# Tuning a nanobody against Arabidopsis RKP, one substitution at a time

The target is a segment of RKP, an E3 ubiquitin-protein ligase from Arabidopsis thaliana. The modelled binding site spans strands and loops and mixes charged, polar and hydrophobic side chains.

Target sequence: KLHGDLDVSVSQREGISVVHHGVGPPIVGLEEFSICGDIRIVKPPLVLESLALFSSARANACIWKGKWMYEVALETSGIQQLGWATLACPFTDQKGVGDADDSYAFDGRRVSKWNKEAEPYGQSWVAGDVIGCCIDLNCDEIYFYRNGVSLGAAFTGIRKLGPGFGYYPAISLSQGERCELNFGAYPF

Starting nanobody sequence: QVQLQESGGGLVQAGGSLRLSCTTSGFDFKQYAFSWFRQAPGEEREFVGAISWSGGETDYADSVKGRFTISRDNAKNTFYLQMNSLKTEDTAVYYCAADRSLEYTSPSEYDEWGQGTQVTVSS

All structures and binding effects described here are computed, and none is measured. Numbering runs sequentially along each chain, without an antibody scheme.

In the starting model, the nanobody's first binding loop, CDR1, meets target residues Q94, K95, D99, R110, W114 and E117. CDR2 rests near target W114 and A118, while CDR3 reaches target L53, F54, I79 and R109. Each variant is compared with the baseline, the best design so far.

## 1. R100F

Were the binder to take on R100F in CDR3, the predicted result would be a loss of binding. The arginine lies against target F54 and I79 and hydrogen-bonds to the backbone of target Q94, although it sits near the positive target R110.

Phenylalanine removes that like charge but cannot donate the hydrogen bond, and the variant has no reliable docking arrangement. Hydrophobic bulk alone is apparently insufficient, so R100 stays.

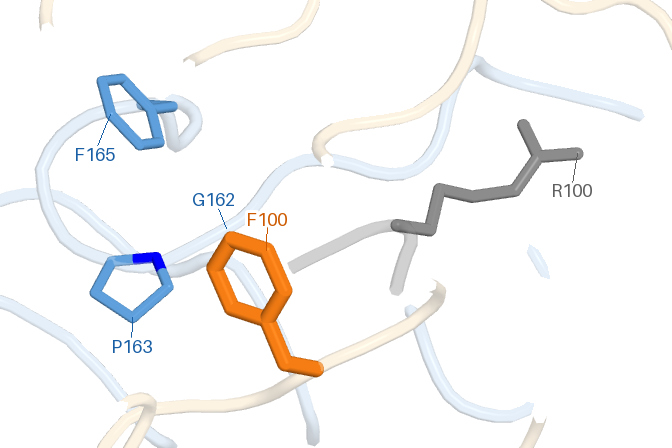
R100F, with the previous binder overlaid on the new pose, showing the old side chain in gray, the new in orange and target G162, P163 and F165 in blue. Here and below, any dashes link polar atoms that lie close in one sampled model; a bond that most other predictions lack is treated as absent in the text.

## 2. S101A

The S101A variant's predicted affinity is about the same as the baseline's. This CDR3 serine only grazes target I79 and R109, whereas alanine settles against I79. Binder R100 also gains a hydrogen bond to target Q81 and a salt bridge with target D99.

The hydroxyl seems dispensable, but the added contacts bring no clear benefit. The starting design remains the baseline.

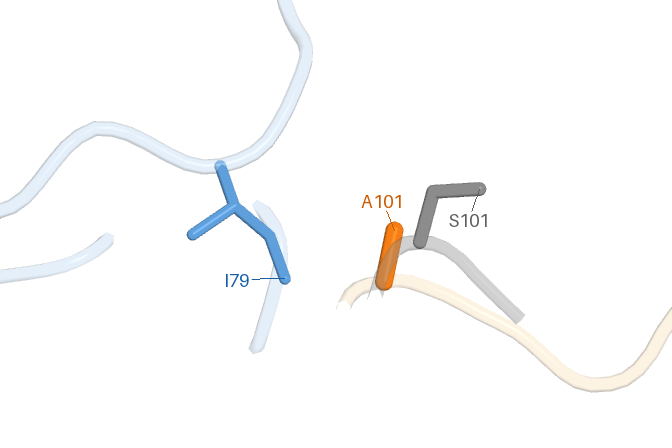
S101A beside target I79.

## 3. S101G

S101G appears strongly beneficial to predicted binding. Glycine itself only brushes target I79 and R110, but its neighbors engage: binder L102 packs against target I79, and binder R100 bonds with target Q81 and D99.

Alanine produces the same R100 contacts without a gain, so those alone cannot explain the result. Glycine permits backbone angles that other residues disfavor, which may let CDR3 seat with less strain. S101G joins the baseline.

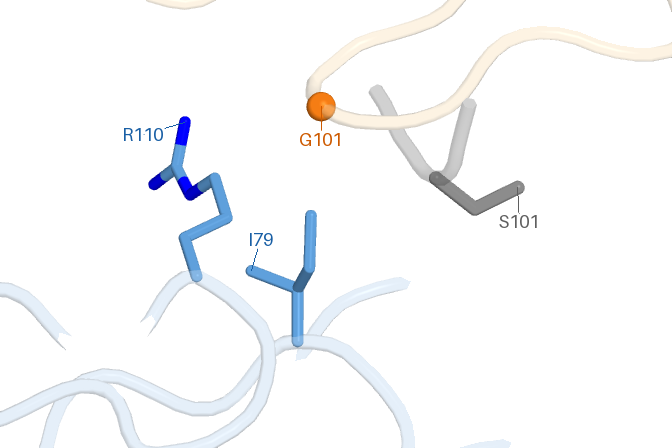
S101G with target I79 and R110.

## 4. K30M

Applied to the baseline, K30M in CDR1 strongly disfavors modelled binding. The lysine rests against target E117, close to the like charge of target K95.

Methionine keeps a long, flexible chain and removes the charge, which might seem helpful, yet the model cannot place this variant with confidence. The contacts do not readily explain so large a loss. K30 is retained.

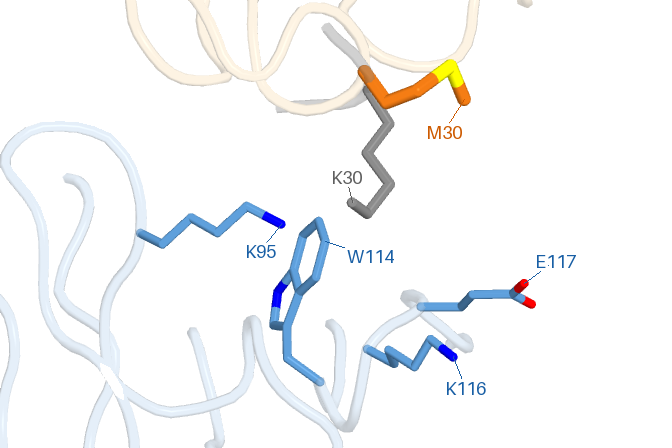
K30M among target K95, W114, K116 and E117.

## 5. G101Y

Introducing G101Y would cause a large predicted loss of binding. Glycine makes minimal contact with target I79 and R110, and the tyrosine variant yields no trustworthy pose.

With serine and alanine about equal, glycine far ahead and tyrosine far behind glycine, this position probably rewards backbone freedom and small size. The baseline keeps G101.

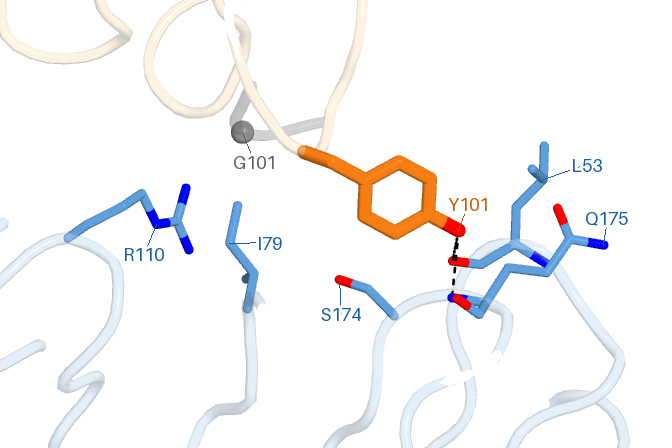
G101Y with target L53, I79, R110, S174 and Q175.

## 6. R100Q

The R100Q variant's computed affinity is far lower than the baseline's. Arginine now touches target F54, hydrogen-bonds to target Q81 and the Q94 backbone, and forms a salt bridge with target D99.

Glutamine is polar but shorter and neutral, and its complex is too uncertain to interpret. Together with R100F, this suggests that the site needs arginine's combination of reach, charge and hydrogen-bond donors. R100 stays.

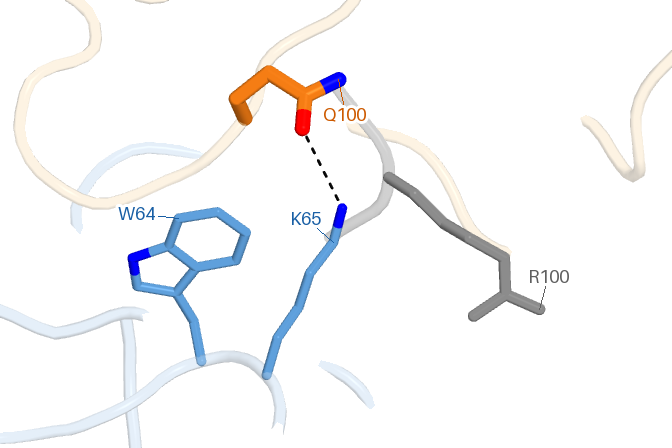
R100Q, with the previous binder overlaid on the new pose, near target W64 and K65.

## 7. K30W

K30W appears highly detrimental to predicted binding. A rigid, bulky ring replaces the flexible lysine beside target E117 and K95, and no dependable binding mode emerges.

Tryptophan may crowd this spot, though the slimmer methionine also fares badly on this baseline. Both remove a positive charge near target E117, a possible shared cause. The substitution is set aside.

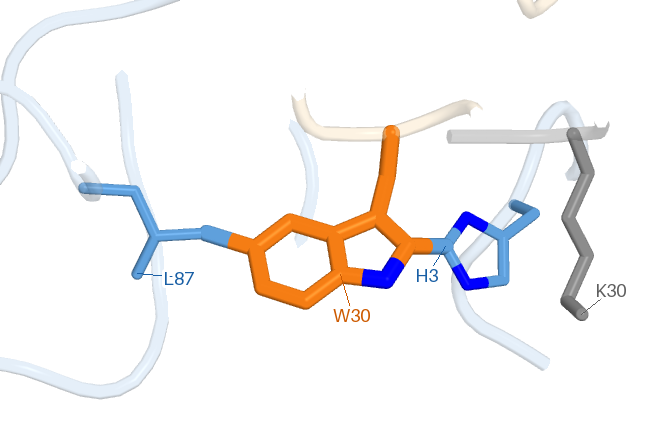
K30W, with the previous binder overlaid on the new pose, near target H3 and L87.

## 8. W53Y

On the current baseline, W53Y in CDR2 sharply disfavors computed binding. Tryptophan spreads across target R110, W114 and A118, whereas the tyrosine variant's placement is uncertain.

Both residues are aromatic, but tyrosine's single ring likely covers this patch less well than the broad indole. A substitution that looks conservative can still be costly, and W53 is kept.

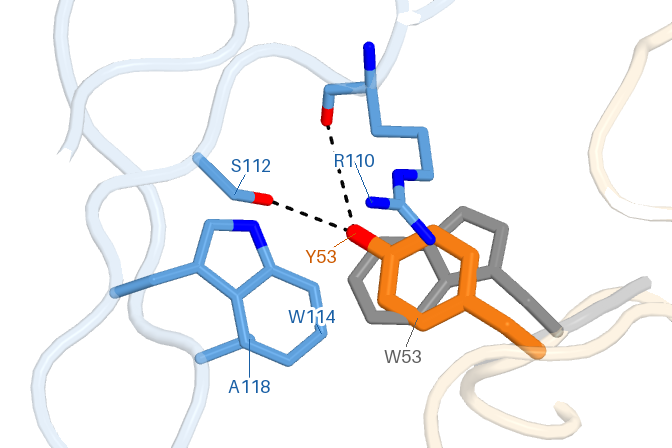
W53Y with target R110, S112, W114 and A118.

## 9. Q31H

Were the binder to adopt Q31H in CDR1, the expected result would be improved binding. Glutamine hydrogen-bonds to target D99 and R110, also bonds to R110 through its backbone, and leans on target W114. Histidine preserves all of this and adds packing against D99. Elsewhere, binder D28 gains contact with target Q94, while binder L102 loses contact with target R109.

The imidazole ring plausibly offers similar hydrogen bonding on a more rigid, better-fitting frame. Q31H is carried forward alongside S101G.

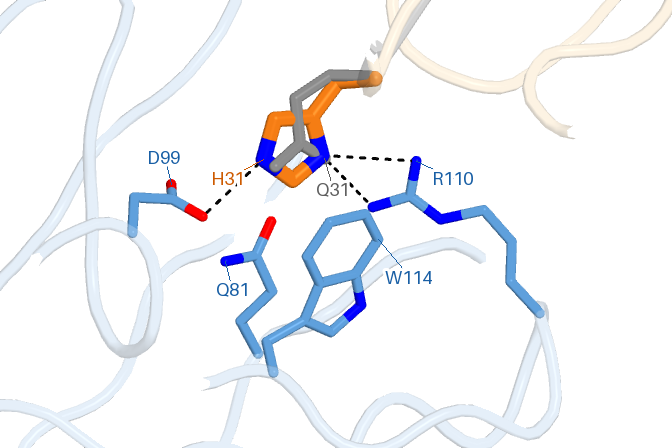
Q31H among target Q81, D99, R110 and W114.

## 10. K30M alongside H31

This time, the K30M variant's predicted affinity roughly matches the baseline's. Lysine now lies against target W114, still near target K95, and methionine touches both W114 and target E117. Binder L102 and D111 gain contact with target R109 and L53, respectively, while binder D28 loses its packing against K95.

Only Q31H separates this variant from the earlier K30M, so histidine may steady CDR1 enough to make the lysine dispensable. A substitution's effect can depend on its neighbors. With no gain, K30 remains.

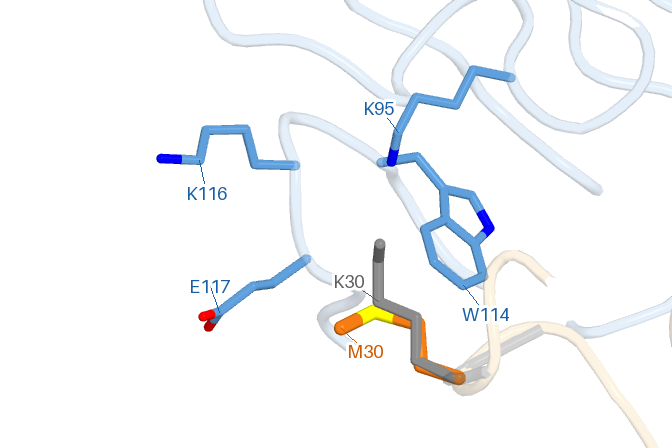
K30M with target K95, W114, K116 and E117.

## 11. E112Y

E112Y in CDR3 appears beneficial to modelled binding. Glutamate scarcely reaches target L53, whereas tyrosine packs against it.

A carboxylate is a poor partner for leucine, and an aromatic ring can bury some of that nonpolar surface, which likely explains the gain. E112Y enters the baseline.

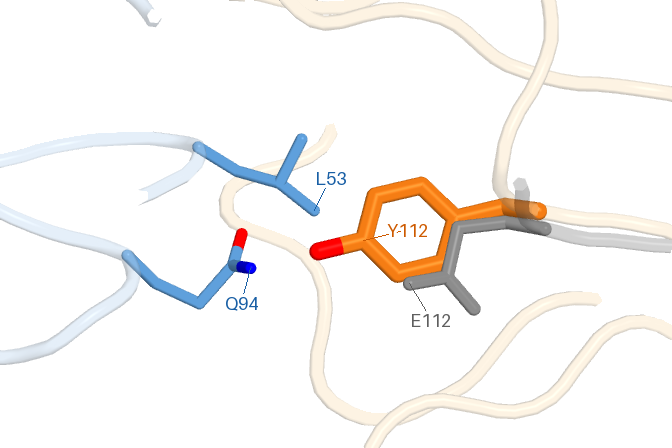
E112Y beside target L53 and Q94.

## 12. H31I

Applied to this baseline, H31I heavily disfavors predicted binding. Histidine hydrogen-bonds to target D99 and R110 and contacts target W114, while the isoleucine variant cannot be docked convincingly.

Isoleucine's branched, nonpolar side chain offers those charged residues no partner. Since glutamine and histidine both do, hydrogen bonding is the likely requirement. H31 stays.

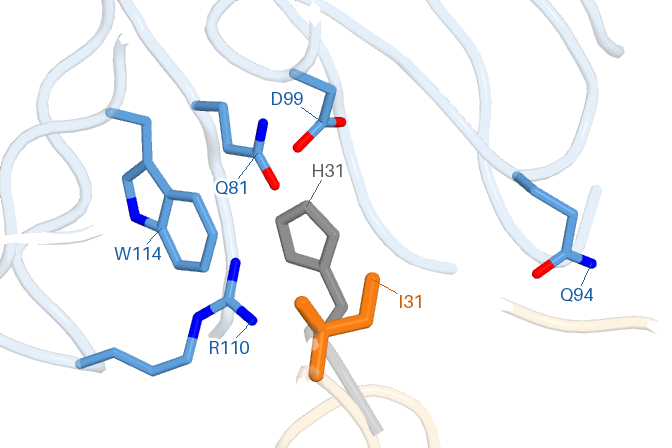
H31I with target Q81, Q94, D99, R110 and W114.

## 13. D28S

With D28S in CDR1, the predicted result would probably be a loss of binding. Aspartate contacts target Q94 and K95 and forms a salt bridge with K95, despite lying near the negative target D99.

Serine keeps the Q94 contacts and adds a hydrogen bond to its backbone, but gives up K95. Binder K30 gains a salt bridge with target E117, binder W53 reaches target S112, and like-charge contacts ease at binder K30 and R100. These changes seem not to repay the loss, so D28 is kept.

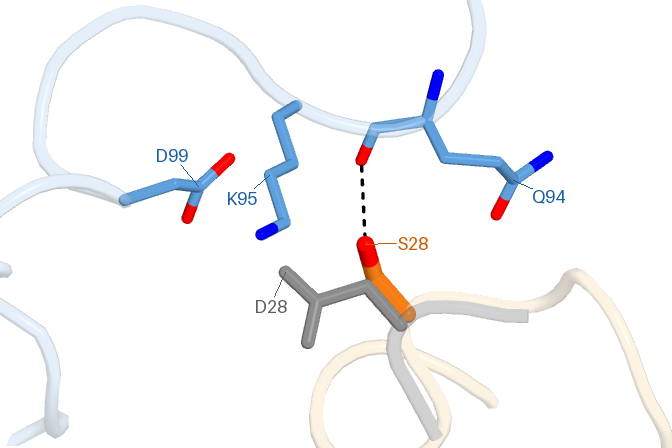
D28S near target Q94, K95 and D99.

## 14. D28N

The D28N variant's computed affinity is lower than the baseline's. Asparagine approximates aspartate's shape without its charge. Like serine, it holds target Q94 and adds a bond to that residue's backbone, but loses the salt bridge and packing with target K95.

Binder V2 gains contact with Q94, and binder K30 trades its proximity to K95 for a salt bridge with target E117, apparently without compensating. Both neutral replacements point to the value of a negative charge here. D28 remains.

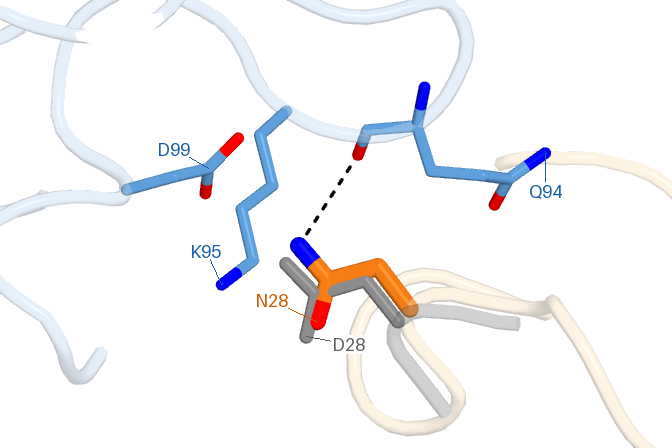
D28N near target Q94, K95 and D99.

## The resulting design

The best design carries Q31H, S101G and E112Y. It is predicted to bind far better than the starting nanobody, and its interface is modelled with confidence.

Final sequence: QVQLQESGGGLVQAGGSLRLSCTTSGFDFKHYAFSWFRQAPGEEREFVGAISWSGGETDYADSVKGRFTISRDNAKNTFYLQMNSLKTEDTAVYYCAADRGLEYTSPSEYDYWGQGTQVTVSS

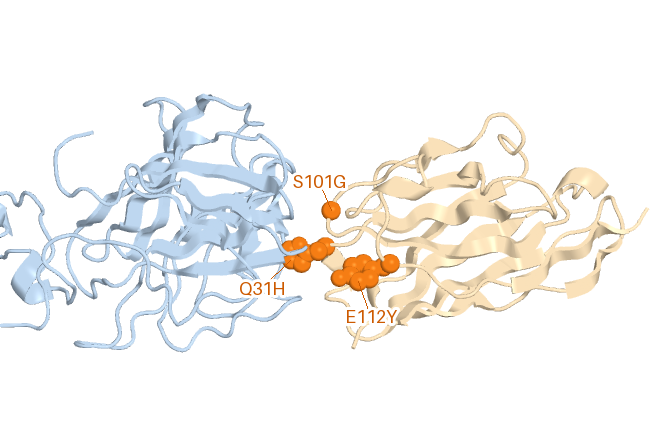
The whole final complex, with the target in pale blue, the binder in pale orange and the side chains that differ from the start as orange spheres.

## What this target wants from a binder

In CDR1, the predictions favor aspartate at 28 to pair with target K95, and histidine at 31 to hydrogen-bond with target D99 and R110. In CDR2, they favor tryptophan's broad ring at 53 against target R110, W114 and A118. In CDR3, they prefer arginine at 100 to engage target Q81, Q94 and D99, glycine at 101, and tyrosine at 112 to cover target L53. Binder Y32, L102 and D111 also make contact, but remain untested.

The predictions discourage neutralizing binder positions 28 or 100, making 31 nonpolar, shrinking the ring at 53 or adding bulk at 101. Lysine is the safest modelled choice at 30: methionine is tolerated only alongside H31, and tryptophan fares poorly in the one setting tried.